The starting design is a 115-residue nanobody that sits against a helix and neighboring loops of a bacterial ester cyclase.

Target: MAADAGILIQRWFEEVWNQKRIEAMEELSSPDAISHGHTAQPIGMAEFREFARSMQAAFPDIHFTLEKPVVEGDRAAAFWRAEMTHMGTFLGIPATGGKVSIHGIAMGREQGGKMVESWNSWDQMGLMQQIGAVSPPLMF

Starting nanobody: QVQLQESGGGLVQAGGSLRLSCAVSGITVSKYNMYWYRQAPGKQRELVAIISRAGITKYADSAKGRFTISRDNTKNTVYLQMDNLKPEDTAVYYCNALNEYGSYWGQGTQVTVSS

Here is the predicted structure of the unmutated complex.
Amino acid sequence: MAADAGILIQRWFEEVWNQKRIEAMEELSSPDAISHGHTAQPIGMAEFREFARSMQAAFPDIHFTLEKPVVEGDRAAAFWRAEMTHMGTFLGIPATGGKVSIHGIAMGREQGGKMVESWNSWDQMGLMQQIGAVSPPLMF
Amino acid sequence: QVQLQESGGGLVQAGGSLRLSCAVSGITVSKYNMYWYRQAPGKQRELVAIISRAGITKYADSAKGRFTISRDNTKNTVYLQMDNLKPEDTAVYYCNALNEYGSYWGQGTQVTVSS
């Protein structure tokens, strides 16, 4: 497939997340790739793999749908929506069987046909609220 | 070493039934989420059914009411009962085991549904 950042970001969500092909991370990303937006510091591919496995264990049916990426040069950004069912323990909260719907934005930078850097902003509070780990905010 | 071995595929007439088996060694199925996926020629692999280690099941819309996933912990085996089969169910079916520490795939078994 062509080395377009938009194609790489779409393949990332489909193959790594929707198809549960963790090995696609090495196919689509540089071994030195870094990912922002999960902790105060960027994480590497090993840490991201652990994160992905934890999410997939708790939400085994997690499924991402992307809007068409916006592509500029070696970068692409996409809005995504994720649907999942709380089917395992997450953050100490046992499976509720409840549906979870969250969204986020991912941006990636490619180099030489591989993703080398990503930035992630996603609805972590919404996830925690929908599994009962945090109370919803009061409306004003 | 971990091995997932699918069996039970084959050729069947539309409206018929098949039961797929996934015999597992090297891990204990009750400690993993267990999945069935399928892939038709020229299509992406798609989820068919899940049984979580907590015992919660979920099905793709295309499988609801026709397919049943089950687990036999004493035989370390997962099953997919497929009833009222349709030509569009023709695919290679894969078993997958996943938890926080690992993910393992079988080699697949072919299901062909003739009209």

Numbering is sequential along each chain, with no antibody scheme applied. The binder's CDR1 meets the target around P60, CDR2 covers target D61 and M87, and CDR3 lies along the helix carrying target R53, Q56 and A57. All structures and outcomes here are computed, and none is confirmed by experiment.

## Mutant 1: I50→M

Binder I50, in CDR2, rests against target P60 and D61. The predicted consequence of I50→M is a loss in binding. The mutant has no reliable docked position, so its contacts are unknown. The longer, more flexible methionine may fit this spot less neatly, and I50 stays.

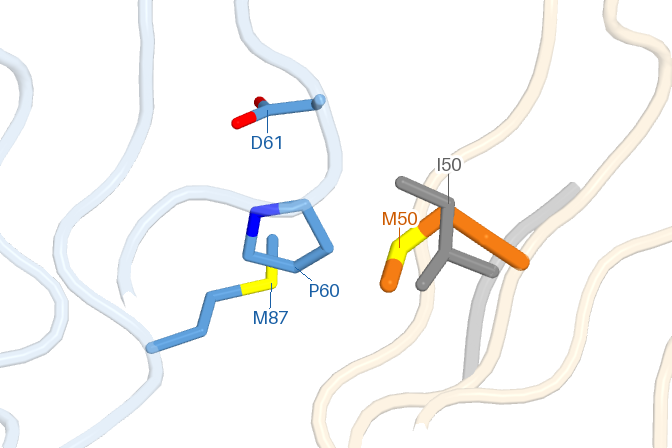
I50→M beside target P60, D61 and M87, with the old side chain gray, the new one orange and target residues blue. Only one of the repeated predictions is pictured each time, with dashes for its possible hydrogen bonds; a bond that most other predictions lack is treated as absent in the text.

## Mutant 2: L98→T

Binder L98, in CDR3, leans on target Q56 and A57. Predicted affinity after L98→T turns out about the same. Threonine only grazes Q56, while binder Y35 and Y37 pick up target K20 and binder I56 reaches target A95. These gains may offset the lost packing, but the replacement is not kept.

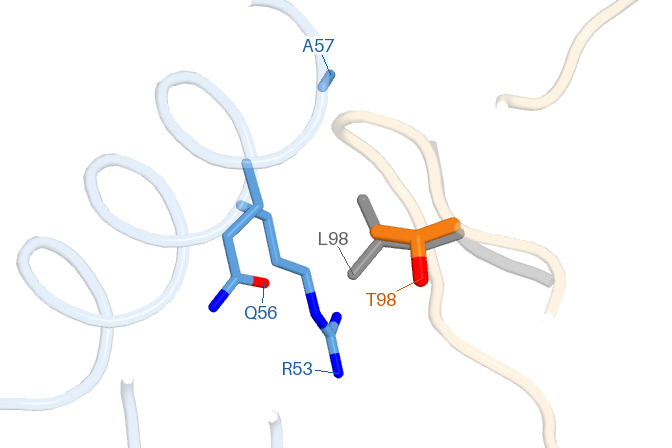
L98→T with target R53, Q56 and A57.

## Mutant 3: N33→K + Y35→R

Binder N33 and Y35, in CDR1, hydrogen-bond to the backbone of target A57 and P60, respectively, and both touch P60. The N33→K + Y35→R mutant loses predicted affinity and is dropped. Its placement is uncertain, but two long, positive side chains probably struggle to reproduce those closely spaced bonds.

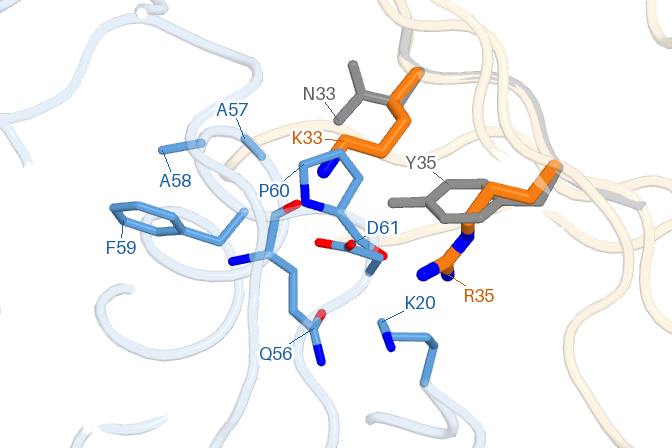
N33→K + Y35→R overlaid on the earlier pose, near target K20, A57 and P60.

## Mutant 4: A54→P

Binder A54, in CDR2, just brushes target M87. A54→P renders the nanobody a better predicted binder, making this the best design so far. Proline only skims target M87 and A95, so contacts hardly explain the gain. Its ring restricts the backbone and may hold the loop in a useful shape.

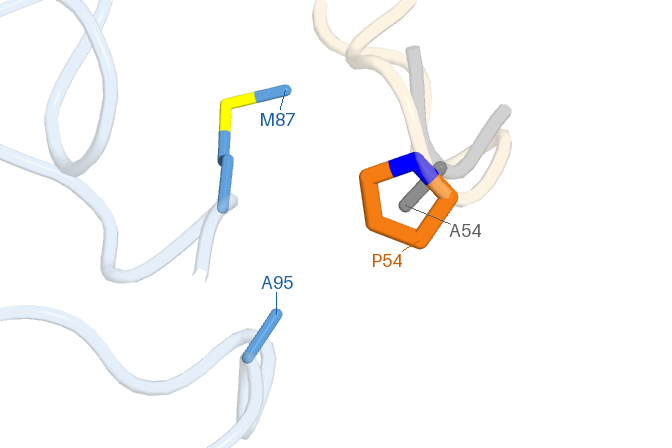
A54→P with target M87 and A95.

## Mutant 5: S52→E + E100→K

In the P54 design, binder S52 touches target M87 and hydrogen-bonds to its backbone, while E100 in CDR3 meets target A57. Following S52→E + E100→K, the modelled complex is far less stable, with no dependable pose. Glutamate may be too large for the serine's niche, though the charge reversal could also contribute.

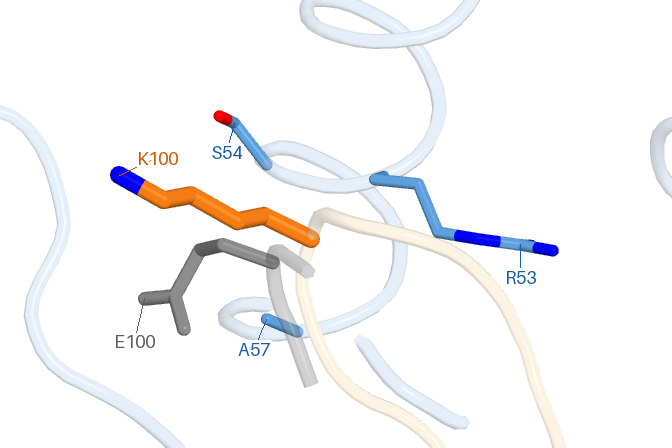
E100→K overlaid on the earlier pose, near target R53, S54 and A57.

## Mutant 6: G102→P

Binder G102, in CDR3, lightly touches target R53. Against the best design so far, G102→P confers greatly diminished predicted binding. No clear arrangement emerges. With these neighbors, the loop may not accommodate proline's restricted backbone.

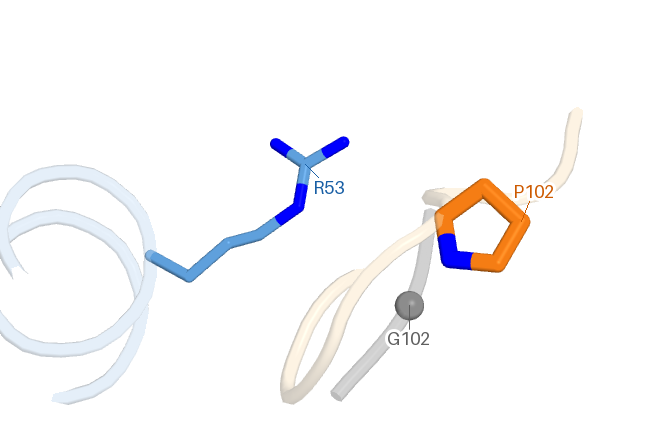
G102→P overlaid on the earlier pose, beside target R53.

## Mutant 7: N33→W + S52→L

Binder N33 and S52 bond to the target backbone at A57 and M87, respectively. N33→W + S52→L brings a predicted loss in complex formation. The binder cannot be placed confidently, plausibly because two small hydrogen-bonding groups give way to hydrophobic bulk.

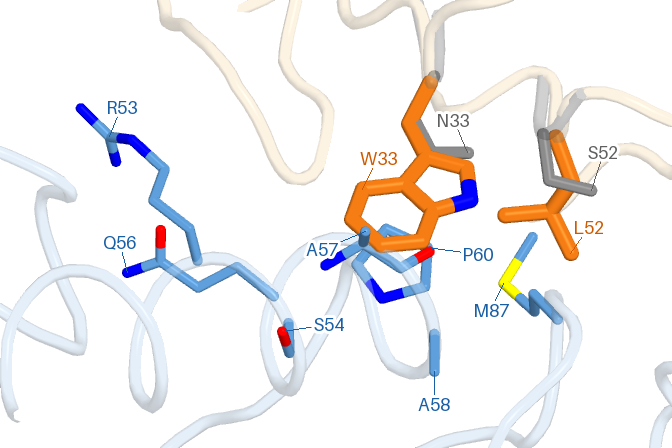
N33→W + S52→L overlaid on the earlier pose, near target A57, P60 and M87.

## Mutant 8: I50→E + K58→L

Binder I50 now contacts target P60, D61 and M87. Its CDR2 neighbor K58 touches M87, forms a salt bridge with D61 and hydrogen-bonds to target T85. Computed affinity after I50→E + K58→L is much lower, and the pose is unresolved. Adding a negative charge near D61 while removing its positive partner is a likely cause.

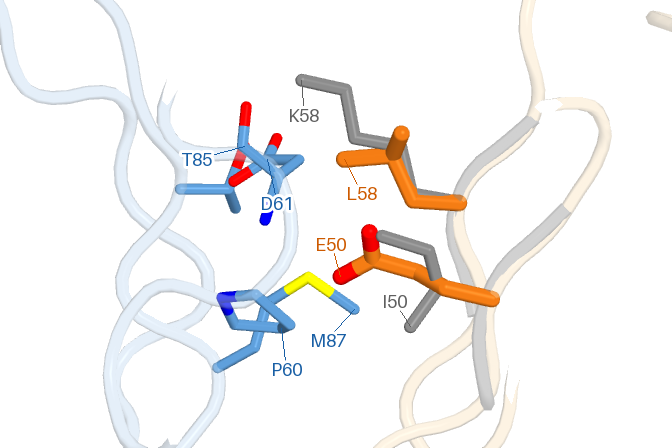
I50→E + K58→L overlaid on the earlier pose, near target P60, D61, T85 and M87.

## Mutant 9: I56→L + K58→I

Binder I56, in CDR2, lies against target M87, and binder K58 pairs with target D61. The I56→L + K58→I mutant suffers a large loss of predicted affinity and has no trustworthy pose. Isoleucine cannot form the salt bridge, which suggests a cause shared with the previous mutant, although neither changes K58 alone.

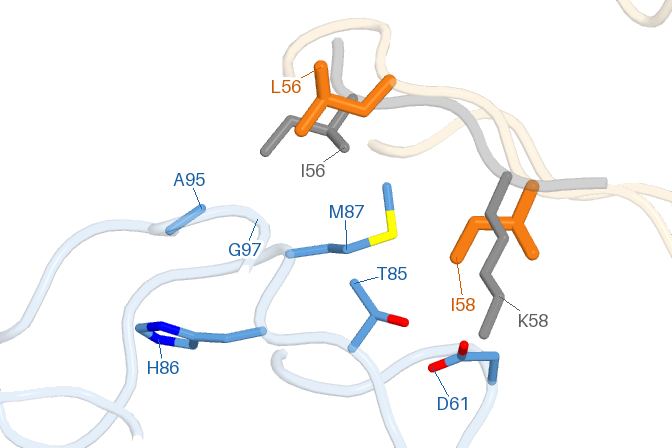
I56→L + K58→I with target D61, T85, M87 and A95.

## Mutant 10: R53→D + I56→V

The binder's own R53, in CDR2, grazes target A57, while binder I56 sits on target M87. R53→D + I56→V makes predicted binding far weaker and leaves the docking uncertain. Valine may offer M87 too little surface, or the reversed charge may disturb the loop.

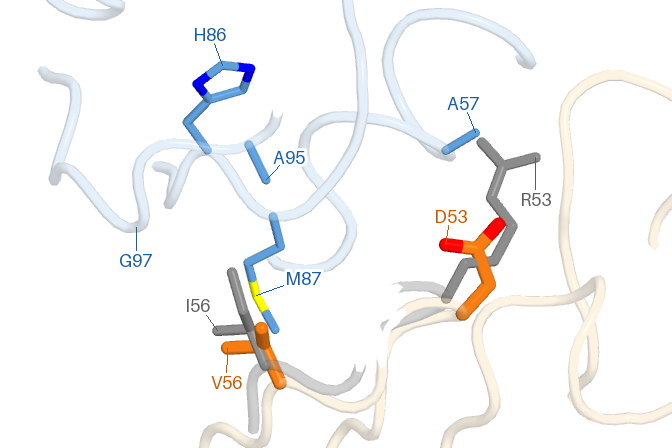
R53→D + I56→V with target A57, M87 and A95.

## Mutant 11: R53→I + P54→A

Binder R53 makes glancing contact with target A57, as binder P54 does with target M87 and A95. After R53→I + P54→A, the complex is predicted to be less stable. I53 finds no consistent partner, and A54 keeps the light contacts. Binder I50 and K58 lose target M87, and binder E100 loses target A57. Undoing the helpful proline may loosen CDR2, though I53 could share the blame.

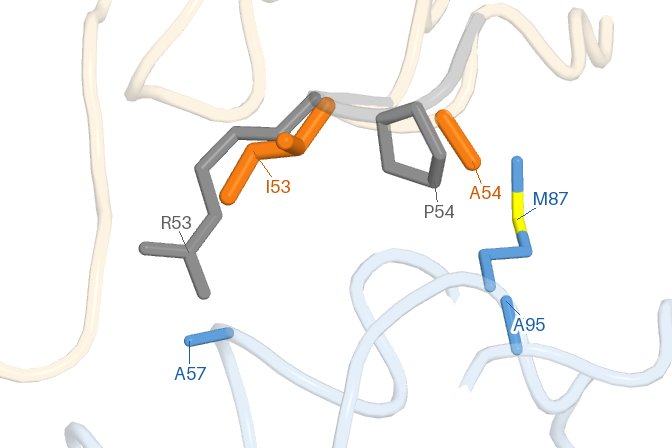
R53→I + P54→A with target A57, M87 and A95.

## Mutant 12: S52→F

Binder S52 holds the backbone of target M87 through a hydrogen bond. Compared with the best design so far, S52→F gives much poorer predicted binding, with no settled pose. Phenylalanine lacks the hydroxyl and probably crowds a place where the chains approach closely.

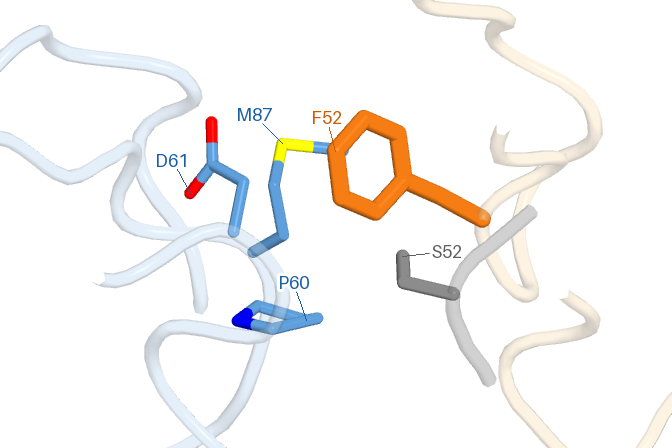
S52→F with target P60, D61 and M87.

## Mutant 13: N33→G + L98→R

Binder N33 bonds to target A57 and touches P60, while binder L98 covers target Q56 and A57. The computed result of N33→G + L98→R is a large loss in binding. New contacts cannot be assigned, but glycine removes a hydrogen-bonding side chain, and arginine may bury a charge against the helix.

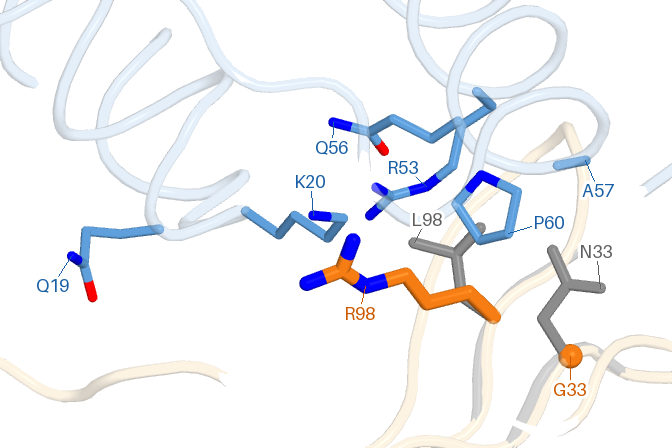
N33→G + L98→R overlaid on the earlier pose, near target R53, Q56, A57 and P60.

## Mutant 14: I56→M + L98→F

The best design so far still carries only A54→P, with binder I56 on target M87 and binder L98 on target Q56 and A57. Predicted affinity following I56→M + L98→F turns out much higher, and both replacements are carried forward.

M56 keeps M87 and extends to target A95, T96 and G97. F98 keeps both helix contacts and adds target R53. Methionine's reach and phenylalanine's broad ring likely cover surface that was left open, though their separate contributions are unknown.

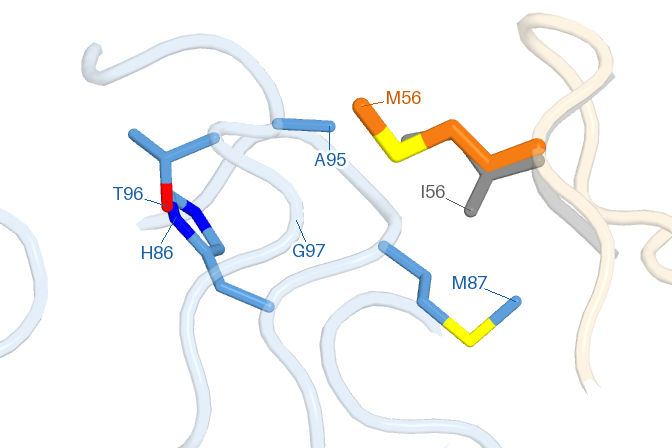
I56→M with target M87, A95, T96 and G97.

## Mutant 15: N33→H + R53→I

Binder N33 still engages target A57 and P60, and binder R53 brushes A57. The N33→H + R53→I mutant drops sharply in predicted affinity and cannot be positioned reliably. Histidine can hydrogen-bond, but perhaps not with asparagine's geometry. R53→I also appears in an earlier loss, so either replacement could be responsible.

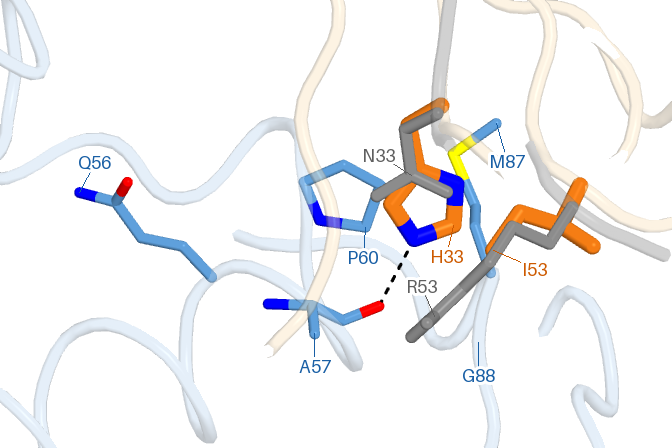
N33→H + R53→I with target A57, P60 and M87.

## Mutant 16: G102→P + S103→D

Binder G102 and S103, in CDR3, both have only faint contact with target R53. G102→P + S103→D strengthens predicted binding, and the pair joins the best design so far.

P102 has no persistent target contact, but D103 forms a salt bridge with target K20. Binder N96 gains a hydrogen bond to K20 and binder Y101 settles against target I22 and R49, while binder E100 lets go of target A57. Since G102→P alone is harmful in mutant 6, the new charge pair is a tempting explanation. However, M56 and F98 are now present too and may change how the loop takes a proline.

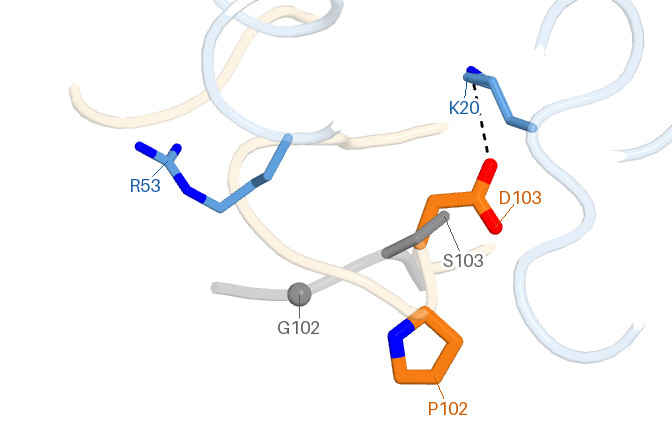
G102→P + S103→D with target K20 and R53.

## Mutant 17: S52→T + N96→M

Binder S52 hydrogen-bonds to the backbone of target M87, and N96 in CDR3 to target K20. With S52→T + N96→M, the modelled complex is much less stable and its geometry unclear. Threonine retains a hydroxyl but its extra methyl may not fit, while methionine probably gives up the bond to K20.

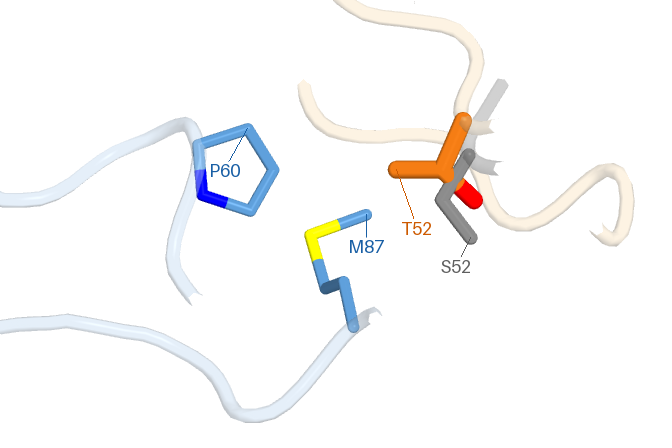
S52→T with target P60 and M87.

## Mutant 18: T57→V

Binder T57, in CDR2, has marginal contact with target M87. Judged against the best design so far, T57→V leaves predicted binding essentially unchanged and is not kept. The similarly shaped valine touches M87 just as lightly, suggesting that the hydroxyl matters little.

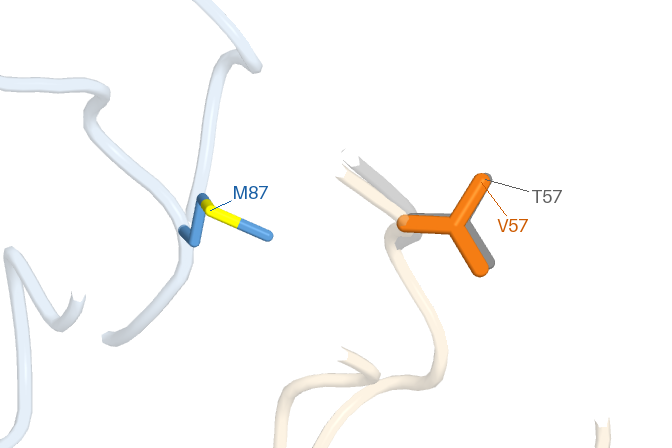
T57→V with target M87.

## What this target wants

The best design overall carries A54→P + I56→M + L98→F + G102→P + S103→D. It has a confidently modelled interface and is predicted to bind far better than the start.

Final nanobody: QVQLQESGGGLVQAGGSLRLSCAVSGITVSKYNMYWYRQAPGKQRELVAIISRPGMTKYADSAKGRFTISRDNTKNTVYLQMDNLKPEDTAVYYCNAFNEYPDYWGQGTQVTVSS

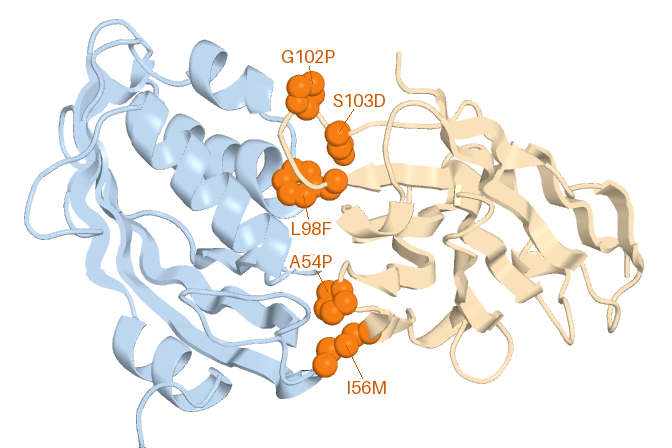
The whole final complex, with the target pale blue, the binder pale orange and side chains that differ from the start as orange spheres.

The predictions favor a closely fitted center. Binder N33, Y35 and S52 hydrogen-bond to the target backbone at A57, P60 and M87, which suggests keeping small polar side chains at 33 and 52 and tyrosine at 35. Beside them, the preferred binder has a branched hydrophobic I50 over target P60 and a positive K58 opposite target D61.

Around that center, the predictions favor larger hydrophobic side chains at binder 56 and 98, tested as a pair, with methionine reaching target A95 to G97 and phenylalanine lying on the helix. They also favor proline at binder 54 and, in this setting, P102 together with an acidic D103. Target K20 is then met by binder Y37, N96 and D103, while the aromatic binder Y101 covers target I22, R49, A52 and R53.

The predictions argue against bulk at binder 52, methionine at 50 and proline at 102 in an otherwise unchanged CDR3. Replacing binder N33 or R53, or removing the charge at 58, also looks risky, although that evidence comes entirely from paired replacements.